Interviewer: The target is the ArnR1-like winged helix-turn-helix domain-containing protein from a Nitrosopumilales archaeon.

Target sequence: MLSIILKVVSEGGATQTDIMYKASMNFRLMKKYMSFLSKNGLLIKEGASYRITDKGVYFLQIYDQLNEMI

Starting minibinder: DDEHDDEEEIARFFDEVIEFFPKGISDPEALLKFIRKLRKRANPDQRKKLDAAEKLVEESGDDLSPDTQRKVFKVLFEIVIELIEEEIANQ

Predicted starting complex, target first:
Amino acid sequence: MLSIILKVVSEGGATQTDIMYKASMNFRLMKKYMSFLSKNGLLIKEGASYRITDKGVYFLQIYDQLNEMI
Amino acid sequence: DDEHDDEEEIARFFDEVIEFFPKGISDPEALLKFIRKLRKRANPDQRKKLDAAEKLVEESGDDLSPDTQRKVFKVLFEIVIELIEEEIANQ
């Protein structure tokens, strides 16, 4: 779930509706994920959209490298 | 039930695991300490995975091979992610 949200946002900014649709999650759960990601510096809210941070990009790089090791 | 303390501790686990990856593991004792911290919050299935990772580190002694480091890191990263998602779901 975390990696899906960050990938969606990394593709060029995303609204909550975009994230809910692409990650197939309900609004309540999506809000909890977005709160965690923002609180920990992986996303930044800019108006109605979210942008990925350098920390978020680094997380995705780790996630992708670990999946290649399988 | 301490929602703020739990969330902050799990966020620190997240920060710690990301820092381990780029530098490699220069101190096996620090890695063992991190494994033991995660174990305190792990369910029985996660604990089995952590115990296996701990054994890999202990068997390598002071000089972990790059392959062993990656295997251990993969386990730790996956468990940290599971703990985060469990914490989110419980809020």
């Amino acid at each position: 779930m975390l990696s899906i949200i960050l990938k969606v946002v990394s593709e060029g900014g995303a609204t909550q509706t975009d994230i809910m649709y692409k990650a197939s999650m309900n609004f309540r759960l999506m809000k909890k994920y977005m709160s965690f990601l923002s609180k920990n510096g992986l996303l930044i809210k800019e108006g109605a959209s979210y942008r990925i941070t350098d920390k978020g990009v680094y997380f995705l790089q780790i996630y992708d490298q670990l999946n290649e090791m399988i | 039930d301490d929602e703020h303390d739990d969330e902050e501790e799990i966020a620190r686990f997240f920060d710690e695991v990301i820092e381990f990856f780029p530098k490699g593991i220069s101190d096996p004792e620090a890695l063992l300490k991190f494994i033991r911290k995660l174990r305190k919050r792990a369910n029985p299935d996660q604990r089995k995975k952590l115990d296996a990772a701990e054994k890999l580190v202990e068997e390598s002694g002071d000089d972990l091979s790059p392959d062993t480091q990656r295997k251990v890191f993969k386990v730790l990263f996956e468990i940290v992610i599971e703990l985060i998602e469990e914490e989110i779901a419980n809020q």

Designer: Every structure here comes from a model, and every effect on binding is predicted from those interfaces rather than measured.

Interviewer: What does the first mutant, F14L/I88L, do?

Designer: Computed binding goes up, making this the working design. In binder helix 1, Leu14 keeps the target's Phe59 but gives up Leu42. In helix 4, Leu88 holds Tyr33 and Phe36 but lets go of Lys32. The binder's Glu7 and Ala11 now meet Phe36 too, while its Ile81 leaves Leu2. A smaller side chain at 14 may let helix 1 settle closer, though either substitution could be responsible.

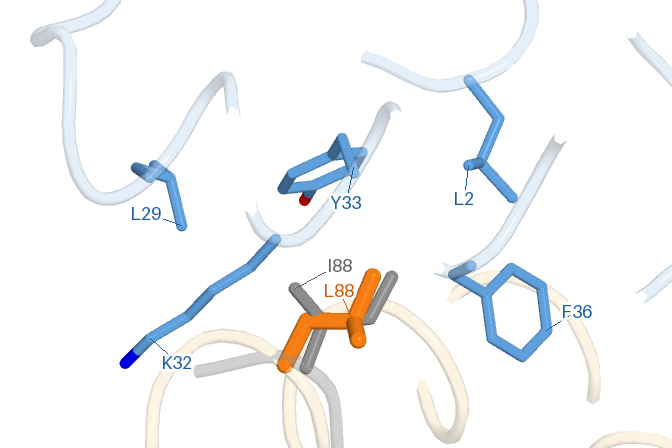
I88L beside target Leu2, Leu29, Lys32, Tyr33 and Phe36, with the old side chain gray, the new one orange and target residues blue. Here and below, any dashes link polar atoms that lie close in one sampled model; a bond that most other predictions lack is treated as absent in the text.

Interviewer: What about A89E, in helix 4?

Designer: Predicted binding is about the same, so the working design stays. Alanine only grazes the target's Leu29, whereas glutamate lies against it and hydrogen bonds to Tyr33. That bond may merely repay the cost of taking a carboxylate partly out of water.

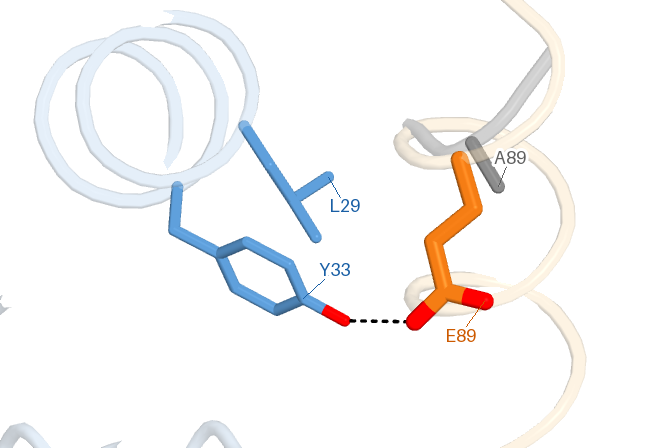
A89E with target Leu29 and Tyr33.

Interviewer: And I84R?

Designer: It is predicted to weaken binding greatly and is dropped. The binder's Ile84 rests against the target's Leu2 and Phe36, and with arginine the complex cannot be modelled reliably. A long, charged side chain probably suits that hydrophobic spot poorly.

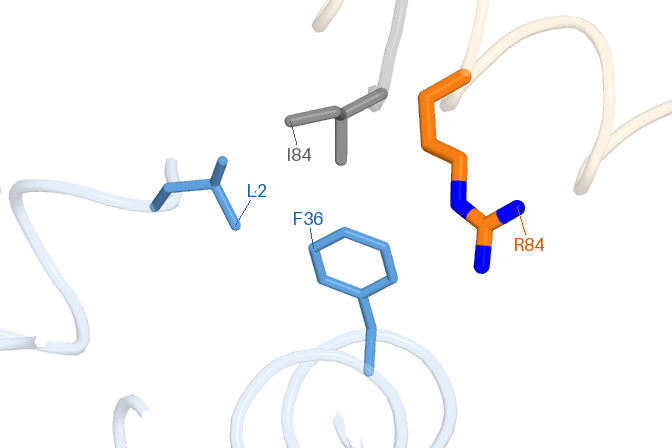
I84R laid onto the earlier design's pose, with target Leu2 and Phe36.

Interviewer: How does A11N/I18V/F73M fare?

Designer: Computed binding goes down, so none is kept. The binder's Asn11 retains the target's Phe36 and adds a hydrogen bond to Asn40. However, Val18 trades Ile62 for Tyr58, and Met73 only brushes Leu66, where phenylalanine covered both Ile62 and Leu66. Thinner hydrophobic cover around Ile62 may outweigh the new bond, but the three effects cannot be separated.

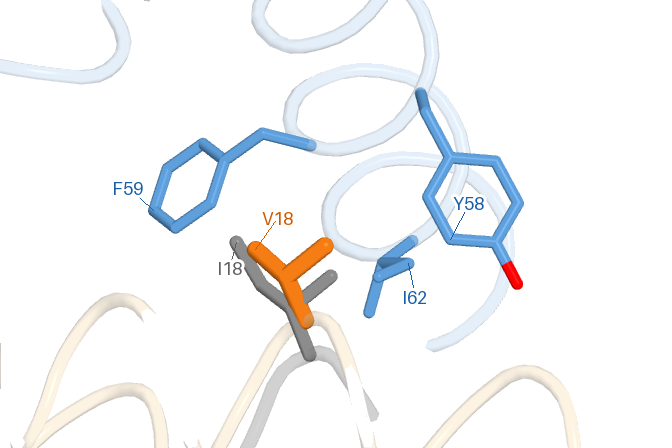
I18V near target Tyr58, Phe59 and Ile62.

Interviewer: What happens with E7V/D15E/E85W?

Designer: Predicted binding is far weaker, and the mutant is discarded. In the working design, Glu7 touches the target's Phe36, Asp15 forms a salt bridge with Lys55, and Glu85 lies against Tyr33 while hydrogen bonding to the Met1 backbone. The mutant has no trustworthy pose to compare. Tryptophan cannot accept that bond and may crowd the site, though the other substitutions could also contribute.

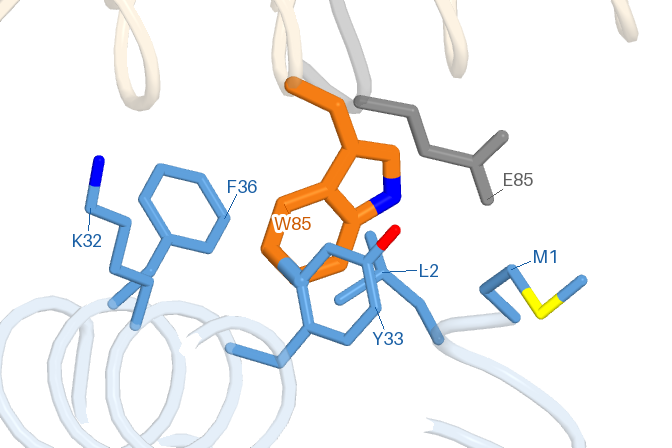
E85W among target Met1, Leu2, Lys32, Tyr33 and Phe36.

Interviewer: And E78F/I81V/A89E, all in helix 4?

Designer: This mutant is predicted to bind more tightly and becomes the working design. Glu78 had no lasting hold on the target, but Phe78 spreads across its Tyr63, Leu66 and Asn67. The binder's Val81 keeps Phe59, and its Glu89 again reaches Leu29 and Tyr33. Since A89E alone made little difference, the new ring on a largely hydrophobic patch is the likeliest explanation, although it is not separated from I81V.

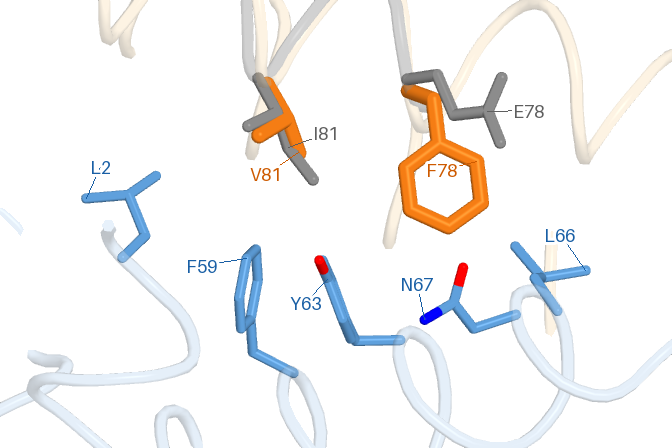
I81V and E78F with target Leu2, Phe59, Tyr63, Leu66 and Asn67.

Interviewer: What does L88D do?

Designer: Computed binding goes down sharply, so leucine stays. It sits against the target's Tyr33 and Phe36, while aspartate leaves the binder's placement uncertain. A short, charged side chain would cover those rings poorly and be costly to bury.

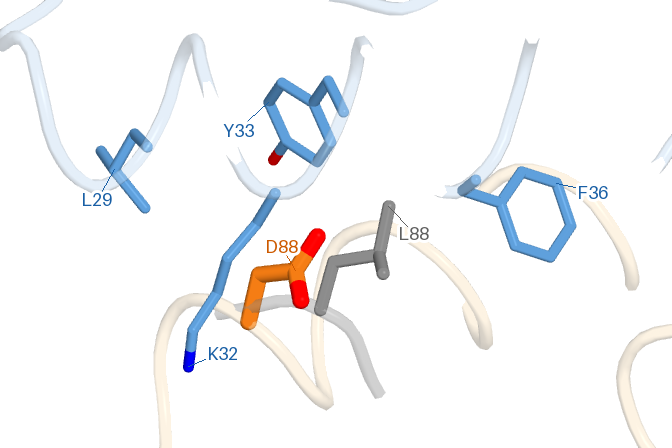
L88D near target Leu29, Lys32, Tyr33 and Phe36.

Interviewer: How about F78Y/E85K?

Designer: The pair is expected to hurt and is not kept. The binder's Tyr78 hydrogen bonds to the target's Asn67 but gives up the packing against Tyr63 and Leu66. Its Lys85 loses the Met1 backbone bond and scarcely reaches Tyr33, and its Val81 leaves Phe59. The hydroxyl may draw the ring off its patch, and lysine cannot replace glutamate as an acceptor, so either could matter.

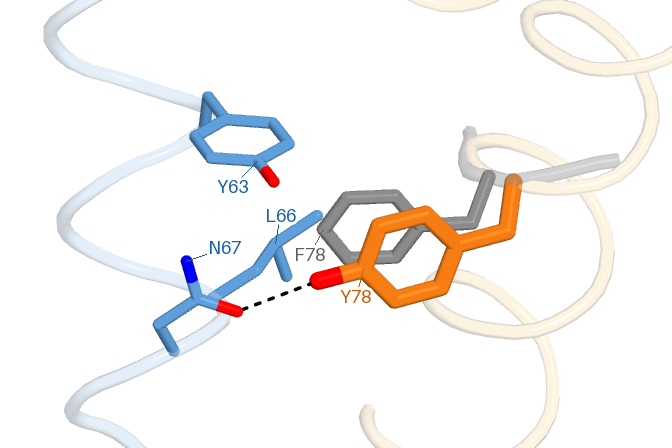
F78Y with target Tyr63, Leu66 and Asn67.

Interviewer: And F21I, in helix 1?

Designer: Predicted binding hardly changes, and the working design keeps phenylalanine. The ring touches the target's Ile62, while isoleucine makes no consistent contact here, which suggests that this contact contributes little.

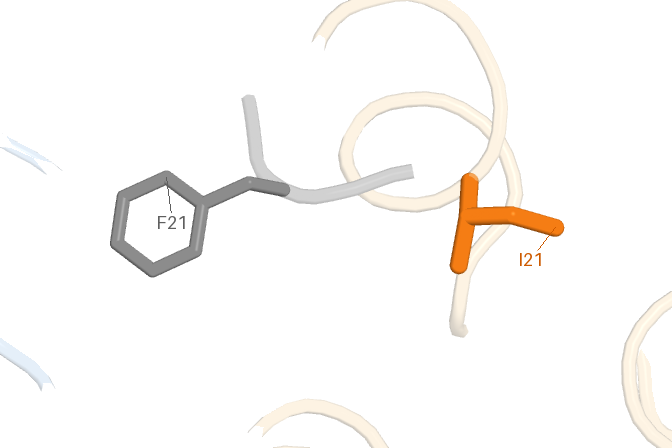
F21I with the old binder laid onto the new pose and no target residue close enough to draw.

Interviewer: What about D1S, at the binder's N-terminus?

Designer: It is predicted to strengthen binding and joins the working design. Neither aspartate nor serine stays in touch with the target, so the contacts do not explain the gain.

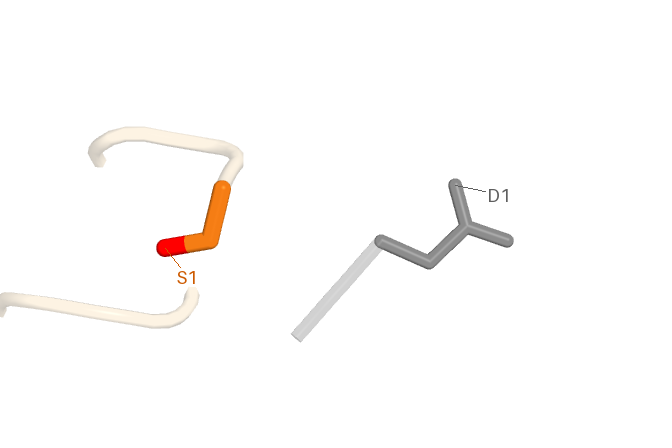
D1S with the old binder laid onto the new pose and no target residue within drawing range.

Interviewer: How does F21I/P22E/R70G come out?

Designer: Predicted binding is stronger, and all three are carried forward. This time the binder's Ile21 does meet the target's Ile62, and its Glu22 lies along Tyr58, which proline only skimmed. In helix 4, Gly70 has just a faint touch on Leu66 and Met69, where arginine leaned on Met69, and Phe73 loosens from Ile62 and Leu66. Replacing proline may relax helix 1 and improve its fit against Tyr58, but that is an inference from a combined change.

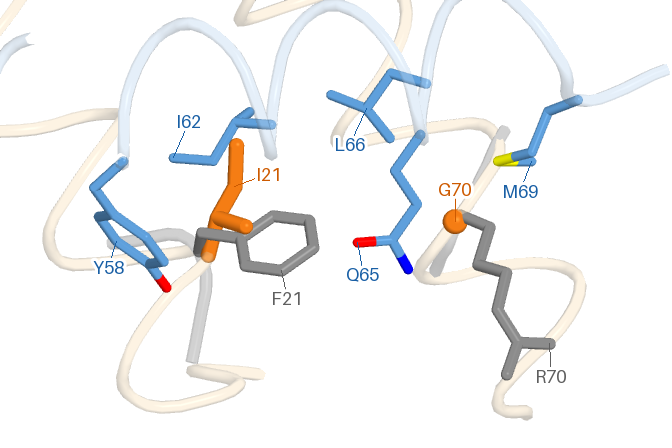
F21I and R70G near target Tyr58, Ile62, Gln65, Leu66 and Met69.

Interviewer: What does D15S do?

Designer: Computed binding holds about level, so aspartate remains. Serine loses the salt bridge to the target's Lys55 and hardly reaches it, while the binder's Leu14 picks up Phe36. The bridge may be worth little in competition with water, or the new packing may compensate.

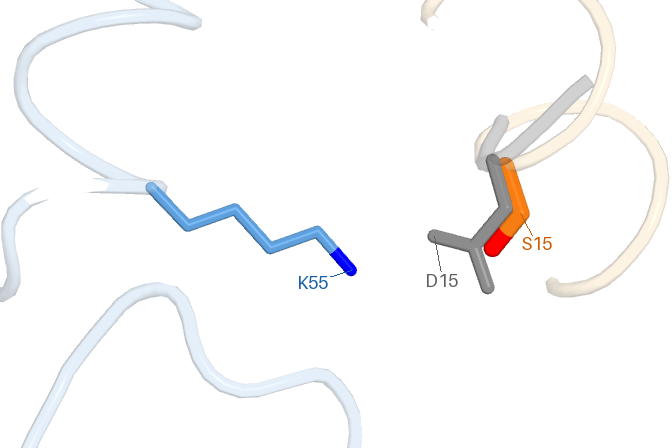
D15S with target Lys55.

Interviewer: And A11G/I18L/P28S?

Designer: Predicted binding is much the same, and none is adopted. The binder's Gly11 only skims the target's Phe36 and Asn40, and its Leu18 keeps Tyr58 but loses Ile62. Position 28, in helix 2, makes no regular contact with either side chain. Meanwhile Leu14 gains the target's Leu42 and the Glu22 backbone hydrogen bonds to Tyr58, so losses and gains may cancel.

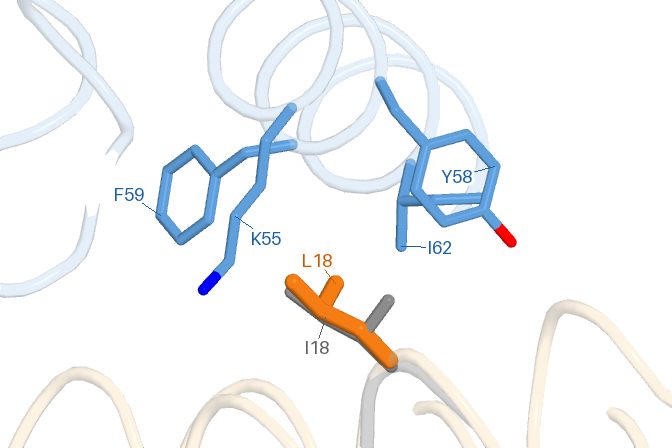
I18L near target Lys55, Tyr58, Phe59 and Ile62.

Interviewer: What happens with K74S/I84N/Q91Y?

Designer: This mutant is predicted to bind much more weakly and is set aside. In the working design, Lys74 lies on the target's Leu66 and hydrogen bonds to the Met69 backbone, Ile84 covers Leu2 and Phe36, and Gln91 holds Lys32. No dependable pose emerges for the mutant. A polar residue at 84 is a suspect, given the arginine result, but serine at 74 is probably also too short to replace lysine.

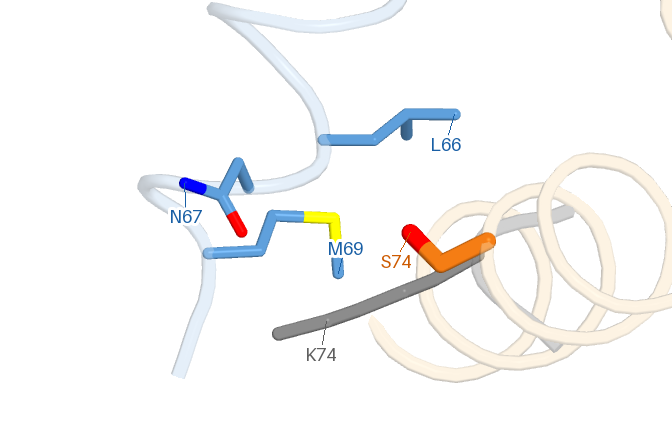
K74S laid onto the earlier design's pose, with target Leu66, Asn67 and Met69.

Interviewer: How about Q91N, at the binder's C-terminus?

Designer: It is expected neither to help nor to hurt, so glutamine stays. Asparagine loses the packing against the target's Lys32 but keeps the hydrogen bond to it. That bond uses the binder's backbone, which may be why a shorter side chain is tolerated.

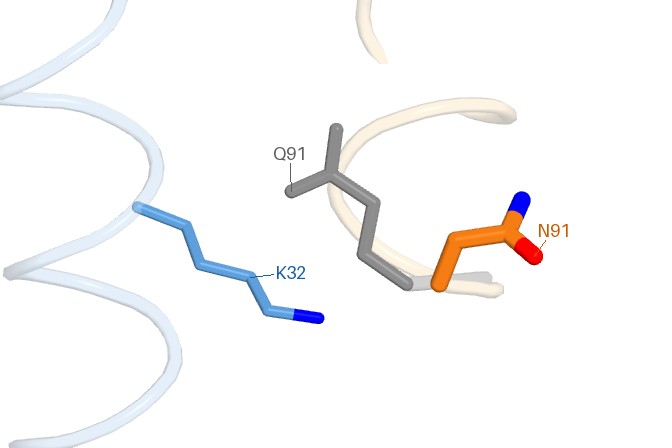
Q91N with target Lys32.

Interviewer: And A11G on its own?

Designer: Computed binding barely moves, and alanine is retained. Its methyl group rests on the target's Phe36, while glycine just brushes Phe36 and Asn40. The methyl appears to add little.

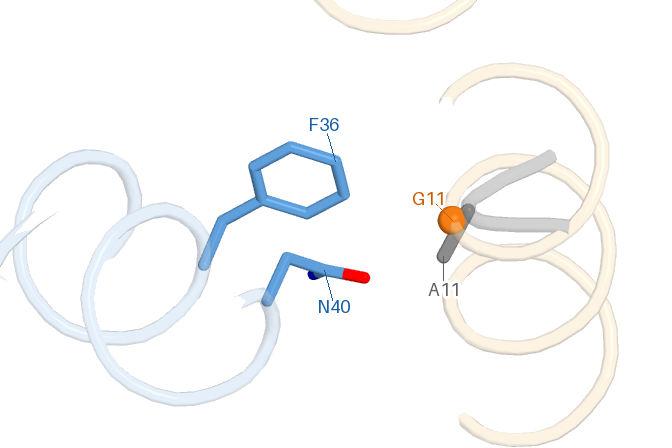
A11G with target Phe36 and Asn40.

Interviewer: What about A11G/L88I?

Designer: Predicted binding is essentially unchanged, as is the working design. The binder's Gly11 behaves as before, and its Ile88 keeps the target's Tyr33 and Phe36 while regaining Lys32. Nearby, Glu89 shifts its packing from the target's Leu29 to Tyr33. Either hydrophobic isomer seems to suit position 88, hinting that F14L mattered more in the first mutant, though the background now differs.

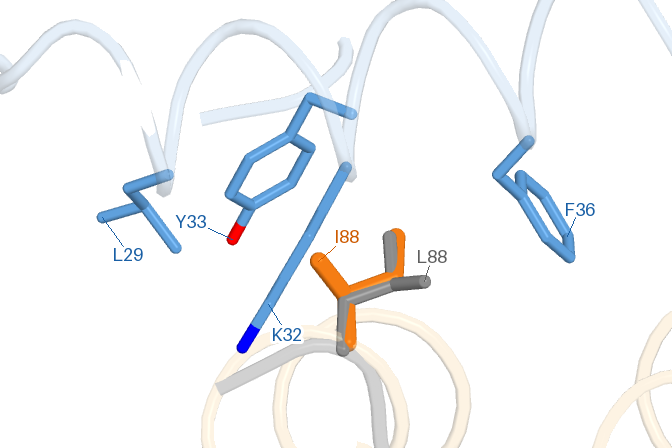
L88I near target Leu29, Lys32, Tyr33 and Phe36.

Interviewer: How does E7I/F73K/F78I fare?

Designer: Computed binding goes down steeply, so all three are rejected. The binder's Ile7 touches the target's Phe36 as glutamate did, and its Lys73 loses phenylalanine's faint contact with Leu66. Ile78 no longer holds Tyr63, Leu66 or Asn67. Uncovering that patch is the most plausible cause, suggesting that reach matters along with hydrophobicity, although the new charge at 73 could share the blame.

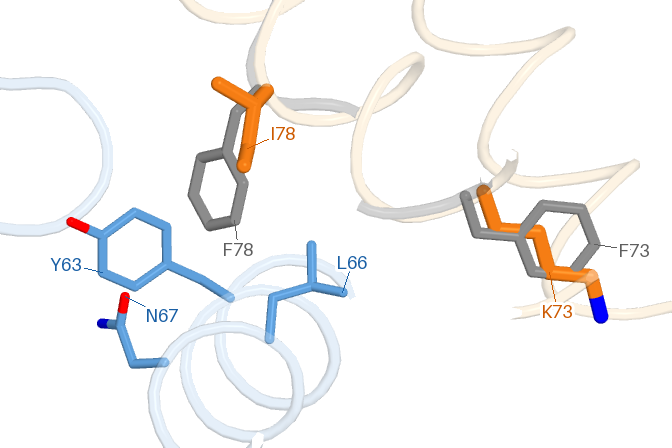
F78I and F73K near target Tyr63, Leu66 and Asn67.

Interviewer: Which design comes out best overall?

Designer: The working design carrying D1S/F14L/F21I/P22E/R70G/E78F/I81V/I88L/A89E. It is predicted to bind far more tightly than the starting design, and its interface is modelled with confidence.

Final sequence: SDEHDDEEEIARFLDEVIEFIEKGISDPEALLKFIRKLRKRANPDQRKKLDAAEKLVEESGDDLSPDTQGKVFKVLFFIVVELIEEELENQ

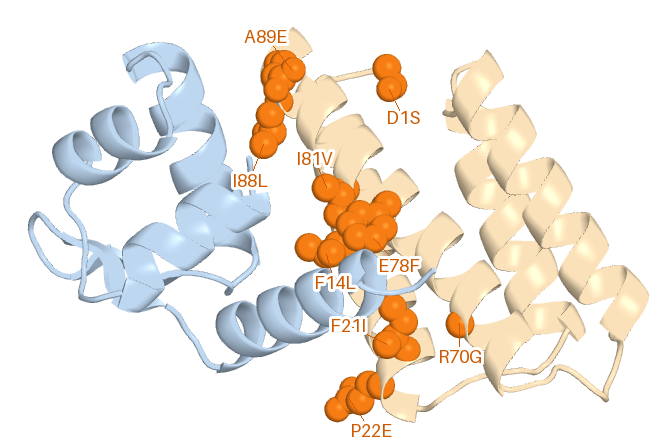
The whole final complex, with the target pale blue, the binder pale orange and side chains that differ from the start as orange spheres.

Interviewer: So what does this target want from a binder?

Designer: The predictions favor a mostly hydrophobic face built from helices 1 and 4. Position 84 wants a nonpolar side chain such as isoleucine against the target's Leu2 and Phe36, and 88 wants leucine or isoleucine against Tyr33 and Phe36. Phenylalanine appears best at 78, over Tyr63, Leu66 and Asn67. The binder's Phe77 spans the target's Phe59, Ile62, Tyr63 and Leu66, though no mutant tests it. Medium-sized aliphatic residues fill in, with 14 and 81 on the target's Phe59, and 18 and 21 around Ile62.

Among the binder's polar residues, Glu85 and Lys74 hydrogen bond to the target's backbone at Met1 and Met69 and look worth keeping, although they change only in combinations. There is more freedom at 11, 15, 21, 89 and 91, where single substitutions leave predicted binding about level.

Above all, the predictions argue against burying a charge at 84 or 88. They also caution against replacing Phe78 or giving up hydrophobic cover to gain a hydrogen bond.